Target, the 2,4-dihydroxyhept-2-ene-1,7-dioic acid aldolase of Planktotalea frisia: MKAIASFPTHSANRYLAQLCDHFGRKIKAEHGDAKGSIEFSFGRCQLTASDSDLEILAQADDQTRLDQVIGILTSHLERFAFRENPFLDWQKIETNQPT

Starting antibody Fv, with heavy and light chains each numbered sequentially: VH: QVQLQQPGTDLVKPGASVKLSCKASGYSIIEFDMHWVKQRPGQGLEWIGNIHPYDDYINQNEKFKNKATLTVDKSSSTAYMHLSSLTSEDSAVYYCAIRGSRVLYWGQGTTLTVSS VL: DIVMTQSQKFMSTSVGDRVSVTCKASQNIGDNLAWYQQKPGQSPKALIYSASRRHSGVPDRFTGSGSGTDFTLTISDVQSEDLTEYFCEQYYDNRLTFGGGTKLEIK

Predicted complex (target, then binder):
């Protein structure tokens, strides 16, 4: 199952690095070339920074685990980017094809 | 859906300590920051602090740094606030709350009475 | 800390009236302002977020306005169940602070 959100910001690469560095202290997380990834035990995410936007793709095996990935990313971004009043409007992607 | 269950009352003596609980259900506790708020009769609402249950990331009101200690037991989906050296000024309703959909969802509150 | 001030502790009104509750922040908080209703013996319930957006299930008679430092909750066509207490909350800096509350009473 997948969900995607974007956060309009001119500091996208800084927040991407901040998220990856924060989680990377304890779990596998990498970033470079305006892209990043974080590997939770219950799911994962991919981050892409442009000059004006931070895009986050969250993935997990079920809705409960997906909500955990979404919740953790959203609540940490809100702490890191509080001066910009971040809002992540997460959209489900109904493209999960097991066959 | 989302529920934050708190015991309704607790009665303790001055000088003692108490551990207030907040059990989360209807969501995974690691999704959101857990906030704690104090309300004395006629005194309004006072933020004590928050803890992120995933990584124990704490922000706390300086007024409460020597009064309140925030913890989480992820396995029981329960957040705790330990209050030490209780006085009559600690008699209040204590709420836990999470921010979902840009608003706080509140527990029912625990009425703590510190009485001789 | 960001201080939230509700200058009127009590306001008298009547069923059917229009009443405005004010809240002032000690610094610019943008639209990071929520309004809550609290009935006696109950926990707070959300009314408004982002200064002006109604939370799901909140009647249309509740409207929020303002930004920066000056905020208003307006109740049109006041109902008897609205005669209770209202708090503002700032969440600008993830260190929440609340207004002192305003109680609406029957005139």
């Amino acid at each position: 199952m997948k969900a995607i959100a974007s956060f309009p910001t001119h500091s996208a690469n800084r927040y991407l690095a901040q998220l990856c560095d924060h989680f990377g202290r304890k779990i596998k997380a990498e970033h470079g070339d305006a892209k990043g990834s974080i590997e939770f035990s219950f799911g994962r995410c991919q981050l892409t920074a442009s000059d004006s936007d931070l895009e986050i793709l969250a993935q997990a095996d079920d809705q409960t685990r997906l909500d955990q990935v979404i919740g953790i990313l959203t609540s940490h971004l809100e702490r890191f980017a509080f001066r910009e009043n971040p809002f992540l409007d997460w959209q489900k992607i109904e493209t999960n094809q097991p066959t | 859906q989302v529920q934050l269950q708190q015991p309704g009352t607790d009665l303790v003596k001055p000088g003692a300590s108490v551990k207030l609980s907040c059990k989360a259900s209807g969501y995974s506790i690691i999704e959101f920051d857990m906030h704690w708020v104090k309300q004395r009769p006629g005194q309004g609402l006072e933020w004590i602090g928050n803890i992120h249950p995933y990584d124990d990331y704490i922000n706390q009101n300086e007024k409460f740094k020597n009064k309140a200690t925030l913890t989480v037991d992820k396995s029981s989906s329960t957040a705790y606030m330990h209050l030490s050296s209780l006085t009559s000024e600690d008699s209040a309703v204590y709420y836990c709350a999470i921010r979902g959909s840009r608003v706080l969802y509140w527990g029912q509150g625990t009425t703590l009475t510190v009485s001789s | 800390d960001i201080v939230m001030t509700q200058s009127q502790k009590f306001m008298s009104t009547s069923v059917g009236d229009r009443v405005s509750v004010t809240c002032k922040a000690s610094q610019n908080i943008g639209d990071n302002l929520a309004w809550y209703q609290q009935k006696p013996g109950q926990s707070p319930k959300a009314l408004i977020y982002s200064a002006s957006r109604r939370h799901s299930g909140v009647p249309d008679r509740f409207t929020g306005s303002g930004s920066g430092t000056d905020f208003t909750l307006t109740i049109s066509d006041v109902q008897s169940e609205d005669l209770t207490e209202y708090f503002c909350e700032q969440y600008y800096d993830n260190r929440l602070t609340f207004g002192g509350g305003t109680k609406l009473e029957i005139k």

Nothing here was measured: all structures and binding effects are computational predictions.

## Mutant 1: heavy S28A

Heavy Ser28, in CDR-H1, lay against the helical target residue Gln68 and hydrogen-bonded to it. The predicted outcome of S28A was a strongly destabilized complex. The mutant could not be placed reliably on the target. Alanine lacks the hydroxyl, which suggested that this small polar contact helped seat the starting design.

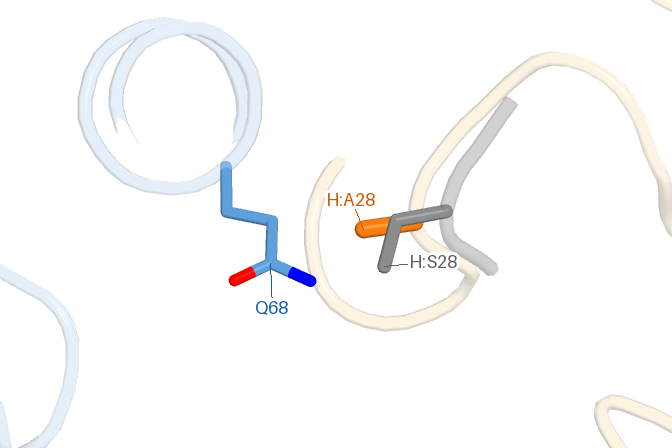
Heavy S28A beside target Gln68, overlaid on the earlier pose, with the old side chain gray, the new one orange and target residues blue. Here and below, any dashes link polar atoms that lie close in one sampled model; only those that persist from model to model count as bonds in the text.

## Mutant 2: heavy Y54D

Heavy Tyr54, in CDR-H2, rested on a hydrophobic patch formed by target Phe23, Phe40, Phe42 and Ile72. The predicted call on Y54D was greatly reduced binding. No dependable pose emerged. Aspartate probably covered too little of the patch, and burying a charge among nonpolar side chains is costly.

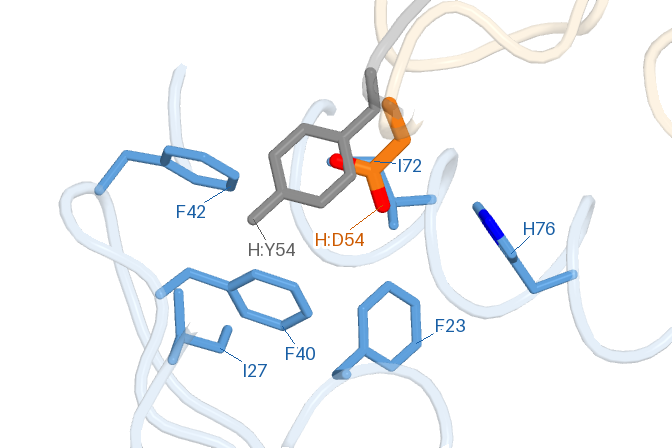
Heavy Y54D overlaid on the earlier pose, near target Phe23, Phe40, Phe42 and Ile72.

## Mutant 3: heavy Y54P

Proline replaced the same tyrosine and its ring contacts with the hydrophobic patch. This mutant was expected to bind far more loosely than the starting design. Its position on the target was uncertain. Proline is nonpolar but has little reach, and it may also have distorted the loop backbone.

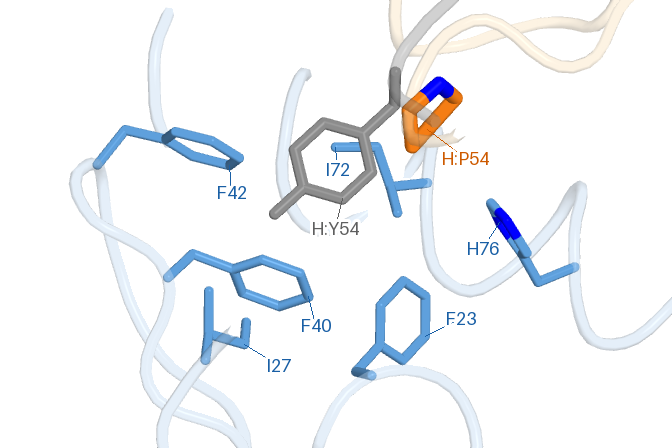
Heavy Y54P overlaid on the earlier pose, near target Phe23, Phe40, Phe42 and Ile72.

## Mutant 4: heavy I30N

Heavy Ile30, in CDR-H1, touched target Phe42, Gln68 and Ile72, sharing part of the patch with heavy Tyr54. The computed verdict on I30N was highly detrimental. The complex had no trustworthy arrangement. Asparagine is similar in size, but its amide was probably a poor partner for phenylalanine and isoleucine.

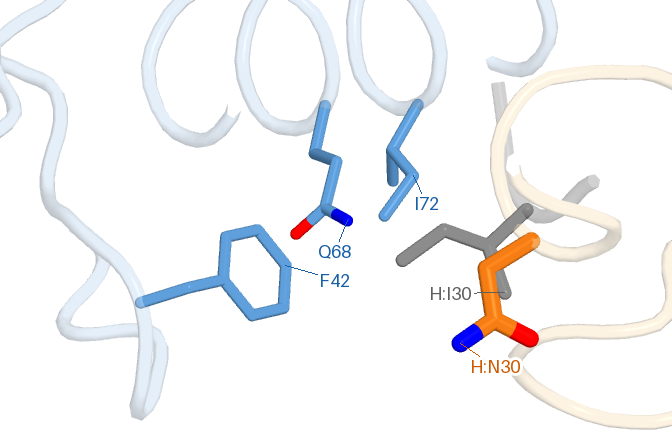
Heavy I30N with target Phe42, Gln68 and Ile72.

## Mutant 5: heavy S101Q

Heavy Ser101, in CDR-H3, had no persistent contact with the target. S101Q was predicted to come out ahead of the starting design, and it became the current lead. The glutamine made no lasting contact either, although light Asn94 now touched target Phe82. The benefit may have been indirect, as the contacts at position 101 did not explain it.

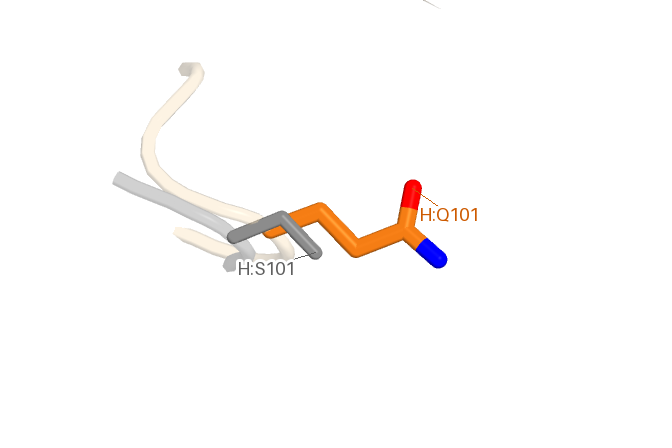
Heavy S101Q, with no target residue close enough to be drawn.

## Mutant 6: heavy D33N/R102G, light N94L

Heavy Asp33, in CDR-H1, formed a salt bridge with target Arg79. Heavy Arg102, in CDR-H3, leaned on target Phe87, and light Asn94, in CDR-L3, on target Phe82. The modelled outcome of changing all three was a much less stable complex than the current lead's. No reliable pose remained. Neutralizing the aspartate and removing the arginine side chain were both plausible costs, but no change could be singled out.

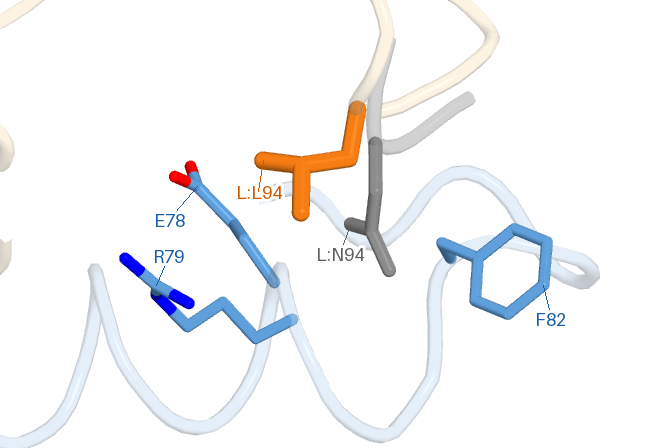
Light N94L overlaid on the earlier pose, near target Glu78, Arg79 and Phe82.

## Mutant 7: heavy F32Y/Y54W

Heavy Phe32, in CDR-H1, did not consistently touch the target, while heavy Tyr54 covered the hydrophobic patch. The predicted call on F32Y/Y54W was a large drop in binding relative to the current lead. The mutant could not be docked with confidence. Both changes enlarged aromatic side chains, and the result did not show whether either alone or their combination was responsible.

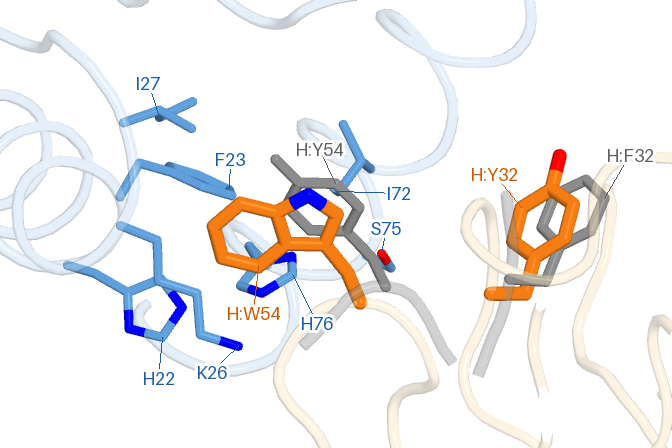
Heavy F32Y/Y54W with nearby target residues, including His22, Phe23, Lys26, Ile72 and His76.

## Mutant 8: heavy Y54W/G100V/R102G

Tryptophan again replaced heavy Tyr54 on the patch, this time alongside changes to two CDR-H3 residues. Heavy Gly100 had no regular target contact, and heavy Arg102 lay on target Phe87. The mutant was predicted to bind much more loosely than the current lead. Its placement was unresolved. Removing one glycine and introducing another could have reshaped CDR-H3, but that effect was not separated from the tryptophan's.

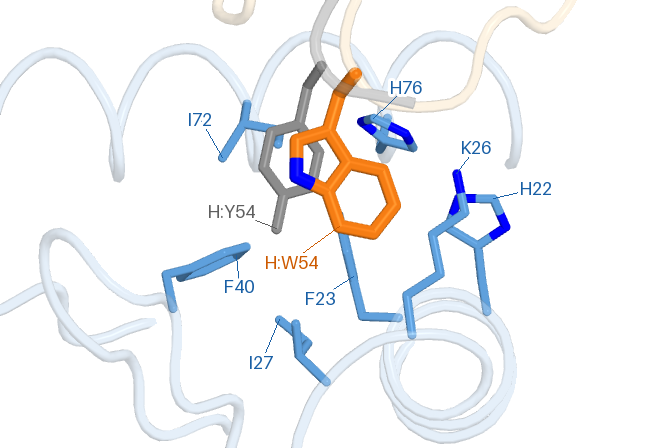
Heavy Y54W with target His22, Phe23, Lys26, Ile27, Phe40, Ile72 and His76.

## Mutant 9: heavy Y54W/R99K, light G30N

The same change at heavy Tyr54 was paired with changes at heavy Arg99 in CDR-H3 and light Gly30 in CDR-L1, neither of which held a target contact. The computed verdict was beneficial, and all three were carried into the current lead.

Heavy Trp54 touched target Phe23, Lys26, Ile72 and His76, with a backbone hydrogen bond to Lys26, and no longer met Phe40 or Phe42. The other two new residues made no stable contacts. Heavy Asp55 gained packing against target His22 and a salt bridge to Arg79, while heavy Asp33 lost its bridge to that arginine. Heavy Glu31 reached target Gly71, and heavy Ile30 left Gln68 and Ile72.

The larger ring may have fitted well between the target helices, though its contribution was not isolated. This result suggested that the losses in mutants 7 and 8 depended on the accompanying changes.

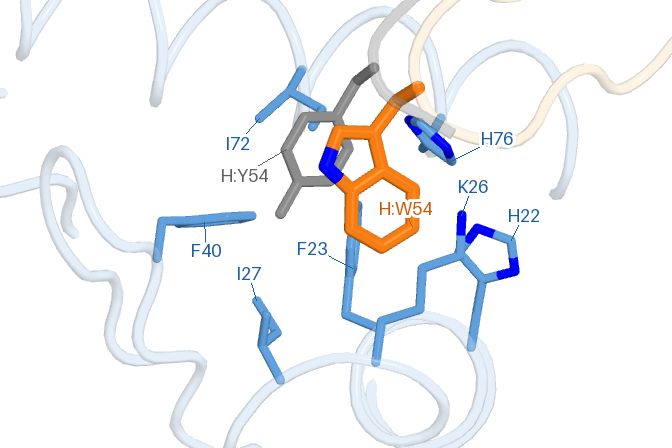
Heavy Y54W among target residues including Phe23, Lys26, Ile72 and His76.

## Mutant 10: heavy I30S

In the current lead, heavy Ile30 touched only target Phe42. I30S was predicted to fall far behind that lead. No convincing pose was found. As with asparagine, a polar replacement fared badly, suggesting that this position needed nonpolar bulk against the target or to support its own loop.

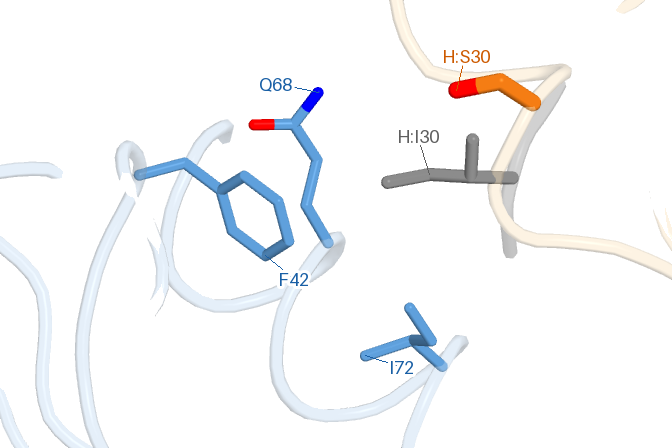
Heavy I30S with target Phe42, Gln68 and Ile72.

## Mutant 11: heavy E31M, light N94F

Heavy Glu31, in CDR-H1, lay along target Asp67, Gln68 and Gly71 and made a backbone hydrogen bond with Ser75. Light Asn94 touched target Phe82. The predicted outcome of the pair was a more stable complex, so both changes joined the current lead.

Each new residue kept its predecessor's partners. Methionine may have relieved repulsion from target Asp67, and phenylalanine offered target Phe82 an aromatic neighbor. Either or both could have supplied the gain.

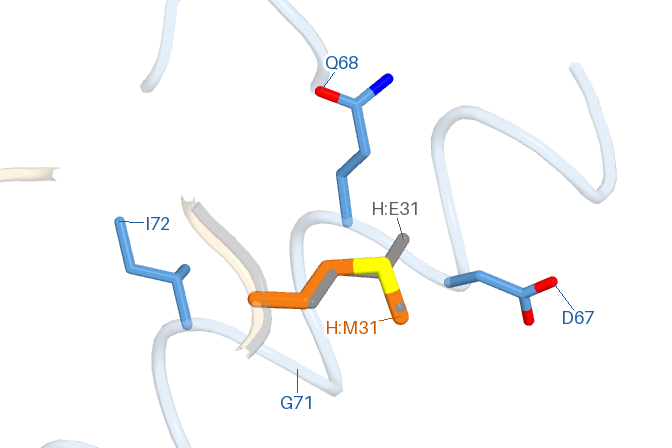
Heavy E31M with target Asp67, Gln68, Gly71 and Ile72.

## Mutant 12: heavy H52Y

Heavy His52, in CDR-H2, hydrogen-bonded to target Ser75 and rested on His76. The predicted call on H52Y was enhanced binding, and this mutant became the current lead.

The tyrosine gave up the Ser75 bond and lay against target His76 and Arg79, where a broader ring probably packed better. Heavy Arg102 also gained a hydrogen bond to the backbone of target Asn85. The hydrogen bonds from heavy Ser28 to target Gln68 and from heavy Asp55 to target His22 disappeared, as did a contact between light Tyr92 and target Asn85. The Ser28 bond was therefore apparently dispensable in this setting.

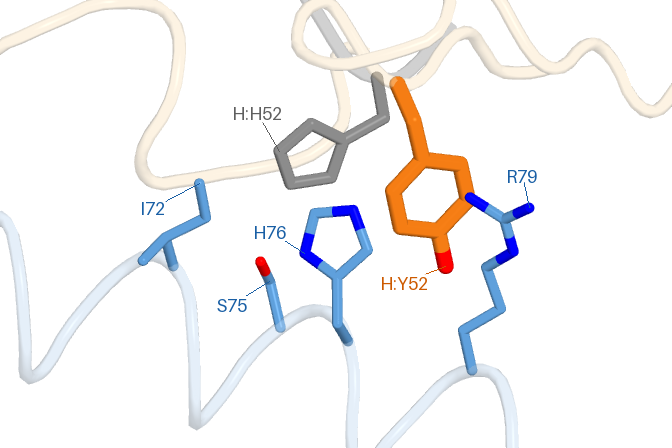
Heavy H52Y with target Ile72, Ser75, His76 and Arg79.

## Mutant 13: heavy R102W

Heavy Arg102 engaged a target loop, bonding to the Asn85 backbone and leaning on Phe87. R102W was expected to bind more loosely than the current lead. The tryptophan touched target Asn85, Pro86 and Phe87 and bonded to the Pro86 backbone instead. Heavy Gln101, which by now reached target Leu88, lost that contact. The rigid indole may have disturbed a fit that flexible arginine allowed, despite touching more of the loop.

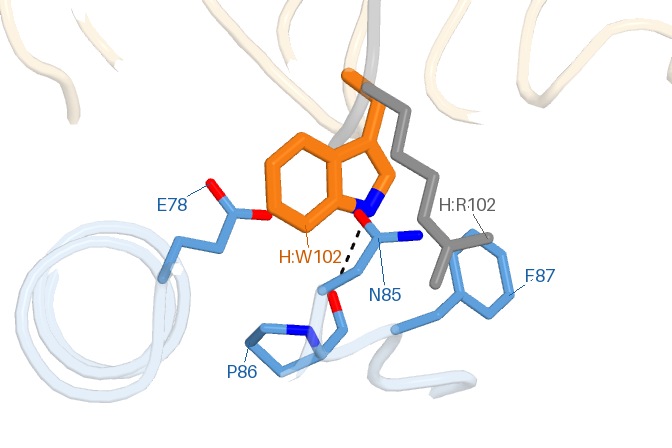
Heavy R102W with target Glu78, Asn85, Pro86 and Phe87.

## Mutant 14: heavy Y52R/R102Q, light Y92F

Heavy Tyr52 lay on target His76 and Arg79, and heavy Arg102 held target Asn85 and Phe87. Light Tyr92, in CDR-L3, only grazed target Phe82 and Arg83. The computed verdict on the combination was severely detrimental. It yielded no credible pose. An arginine at heavy 52 could have repelled target Arg79, and glutamine at heavy 102 offered less reach and no charge, but the individual effects were unknown.

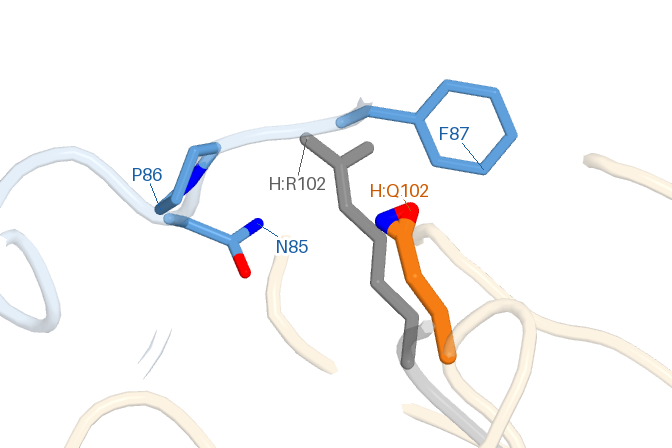
Heavy R102Q overlaid on the earlier pose, near target Asn85, Pro86 and Phe87.

## Mutant 15: heavy W54M

Heavy Trp54 now touched target His22, Phe23, Lys26, Ile27 and Ile72 and kept its backbone hydrogen bond with Lys26. W54M was predicted to land far behind the current lead.

The pose shifted, and methionine retained only the packing on target His22, Phe23 and Lys26. Heavy Met31 lost its contacts with target Gly71 and Ser75, and heavy Gln101 left Thr74, although light Tyr92 regained Asn85. A slender, flexible side chain apparently could not anchor the antibody as the broad ring had.

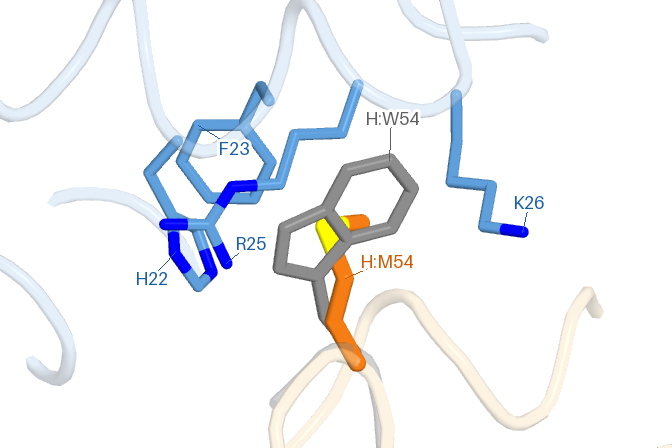
Heavy W54M near target His22, Phe23, Arg25 and Lys26, with the earlier binder overlaid on the new pose.

## Mutant 16: heavy W54F

Phenylalanine replaced heavy Trp54, whose rings spanned from target His22 and Ile27 to Ile72. The modelled outcome was a greatly destabilized complex compared with the current lead. Heavy Phe54 still touched target Phe23, Lys26 and Ile72 and kept the backbone bond, but it missed His22 and Ile27. Aromatic character alone seemed insufficient, and the indole's extra surface probably mattered.

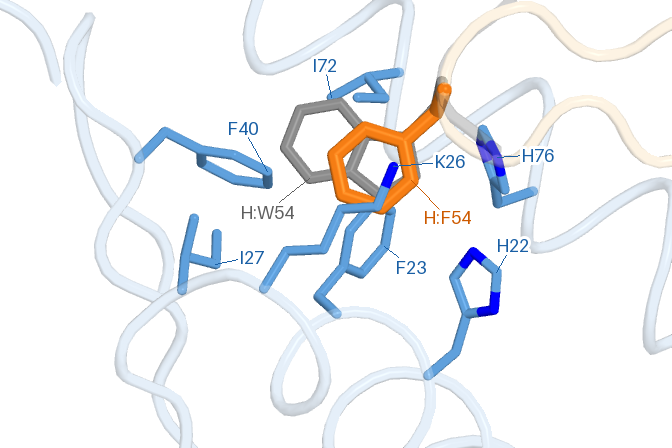
Heavy W54F with target residues including His22, Phe23, Lys26, Ile27 and Ile72.

## What the predictions favored

Mutant 12 was the best design overall, with a confidently modelled interface and far better predicted binding than the start. It carried heavy E31M/H52Y/Y54W/R99K/S101Q and light G30N/N94F.

Final sequence: VH: QVQLQQPGTDLVKPGASVKLSCKASGYSIIMFDMHWVKQRPGQGLEWIGNIYPWDDYINQNEKFKNKATLTVDKSSSTAYMHLSSLTSEDSAVYYCAIKGQRVLYWGQGTTLTVSS VL: DIVMTQSQKFMSTSVGDRVSVTCKASQNINDNLAWYQQKPGQSPKALIYSASRRHSGVPDRFTGSGSGTDFTLTISDVQSEDLTEYFCEQYYDFRLTFGGGTKLEIK

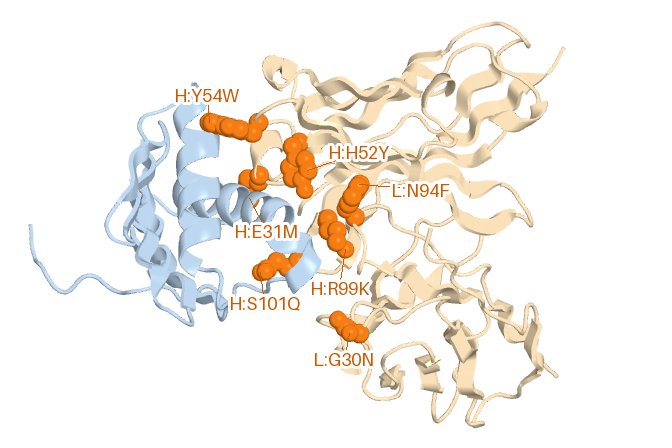
The final complex, with the target pale blue, the binder pale orange and side chains that differ from the start as orange spheres.

The predictions favored a large aromatic anchor at heavy 54, with tryptophan covering target Phe23 and its neighbors, and nonpolar isoleucine at heavy 30 against target Phe42 and Ile72. Along the helical face, they favored tyrosine at heavy 52 on target His76 and Arg79, and small, polar serine at heavy 28 beside Gln68. Heavy Asp55 supplied a negative partner for target Arg79, though it was never varied. Heavy Met31 near target Asp67 and light Phe94 on target Phe82 were supported only as a pair.

At the target loop from Asn85 to Leu88, the preferred side chains were long and able to hydrogen-bond to backbone. Heavy Arg102 bonded to Asn85, while heavy Gln101 ultimately bonded to Leu88 and touched Thr74 and Phe87. Light Asn32 and Tyr91 also met target Asn85.

The predictions argued against shrinking or charging heavy 54, making heavy 30 polar, or putting alanine at heavy 28. Every mutant that replaced heavy Arg102 also fell behind, although only tryptophan was tried there alone. One possible repulsion, between heavy framework Lys74 and target Lys26, remained untested.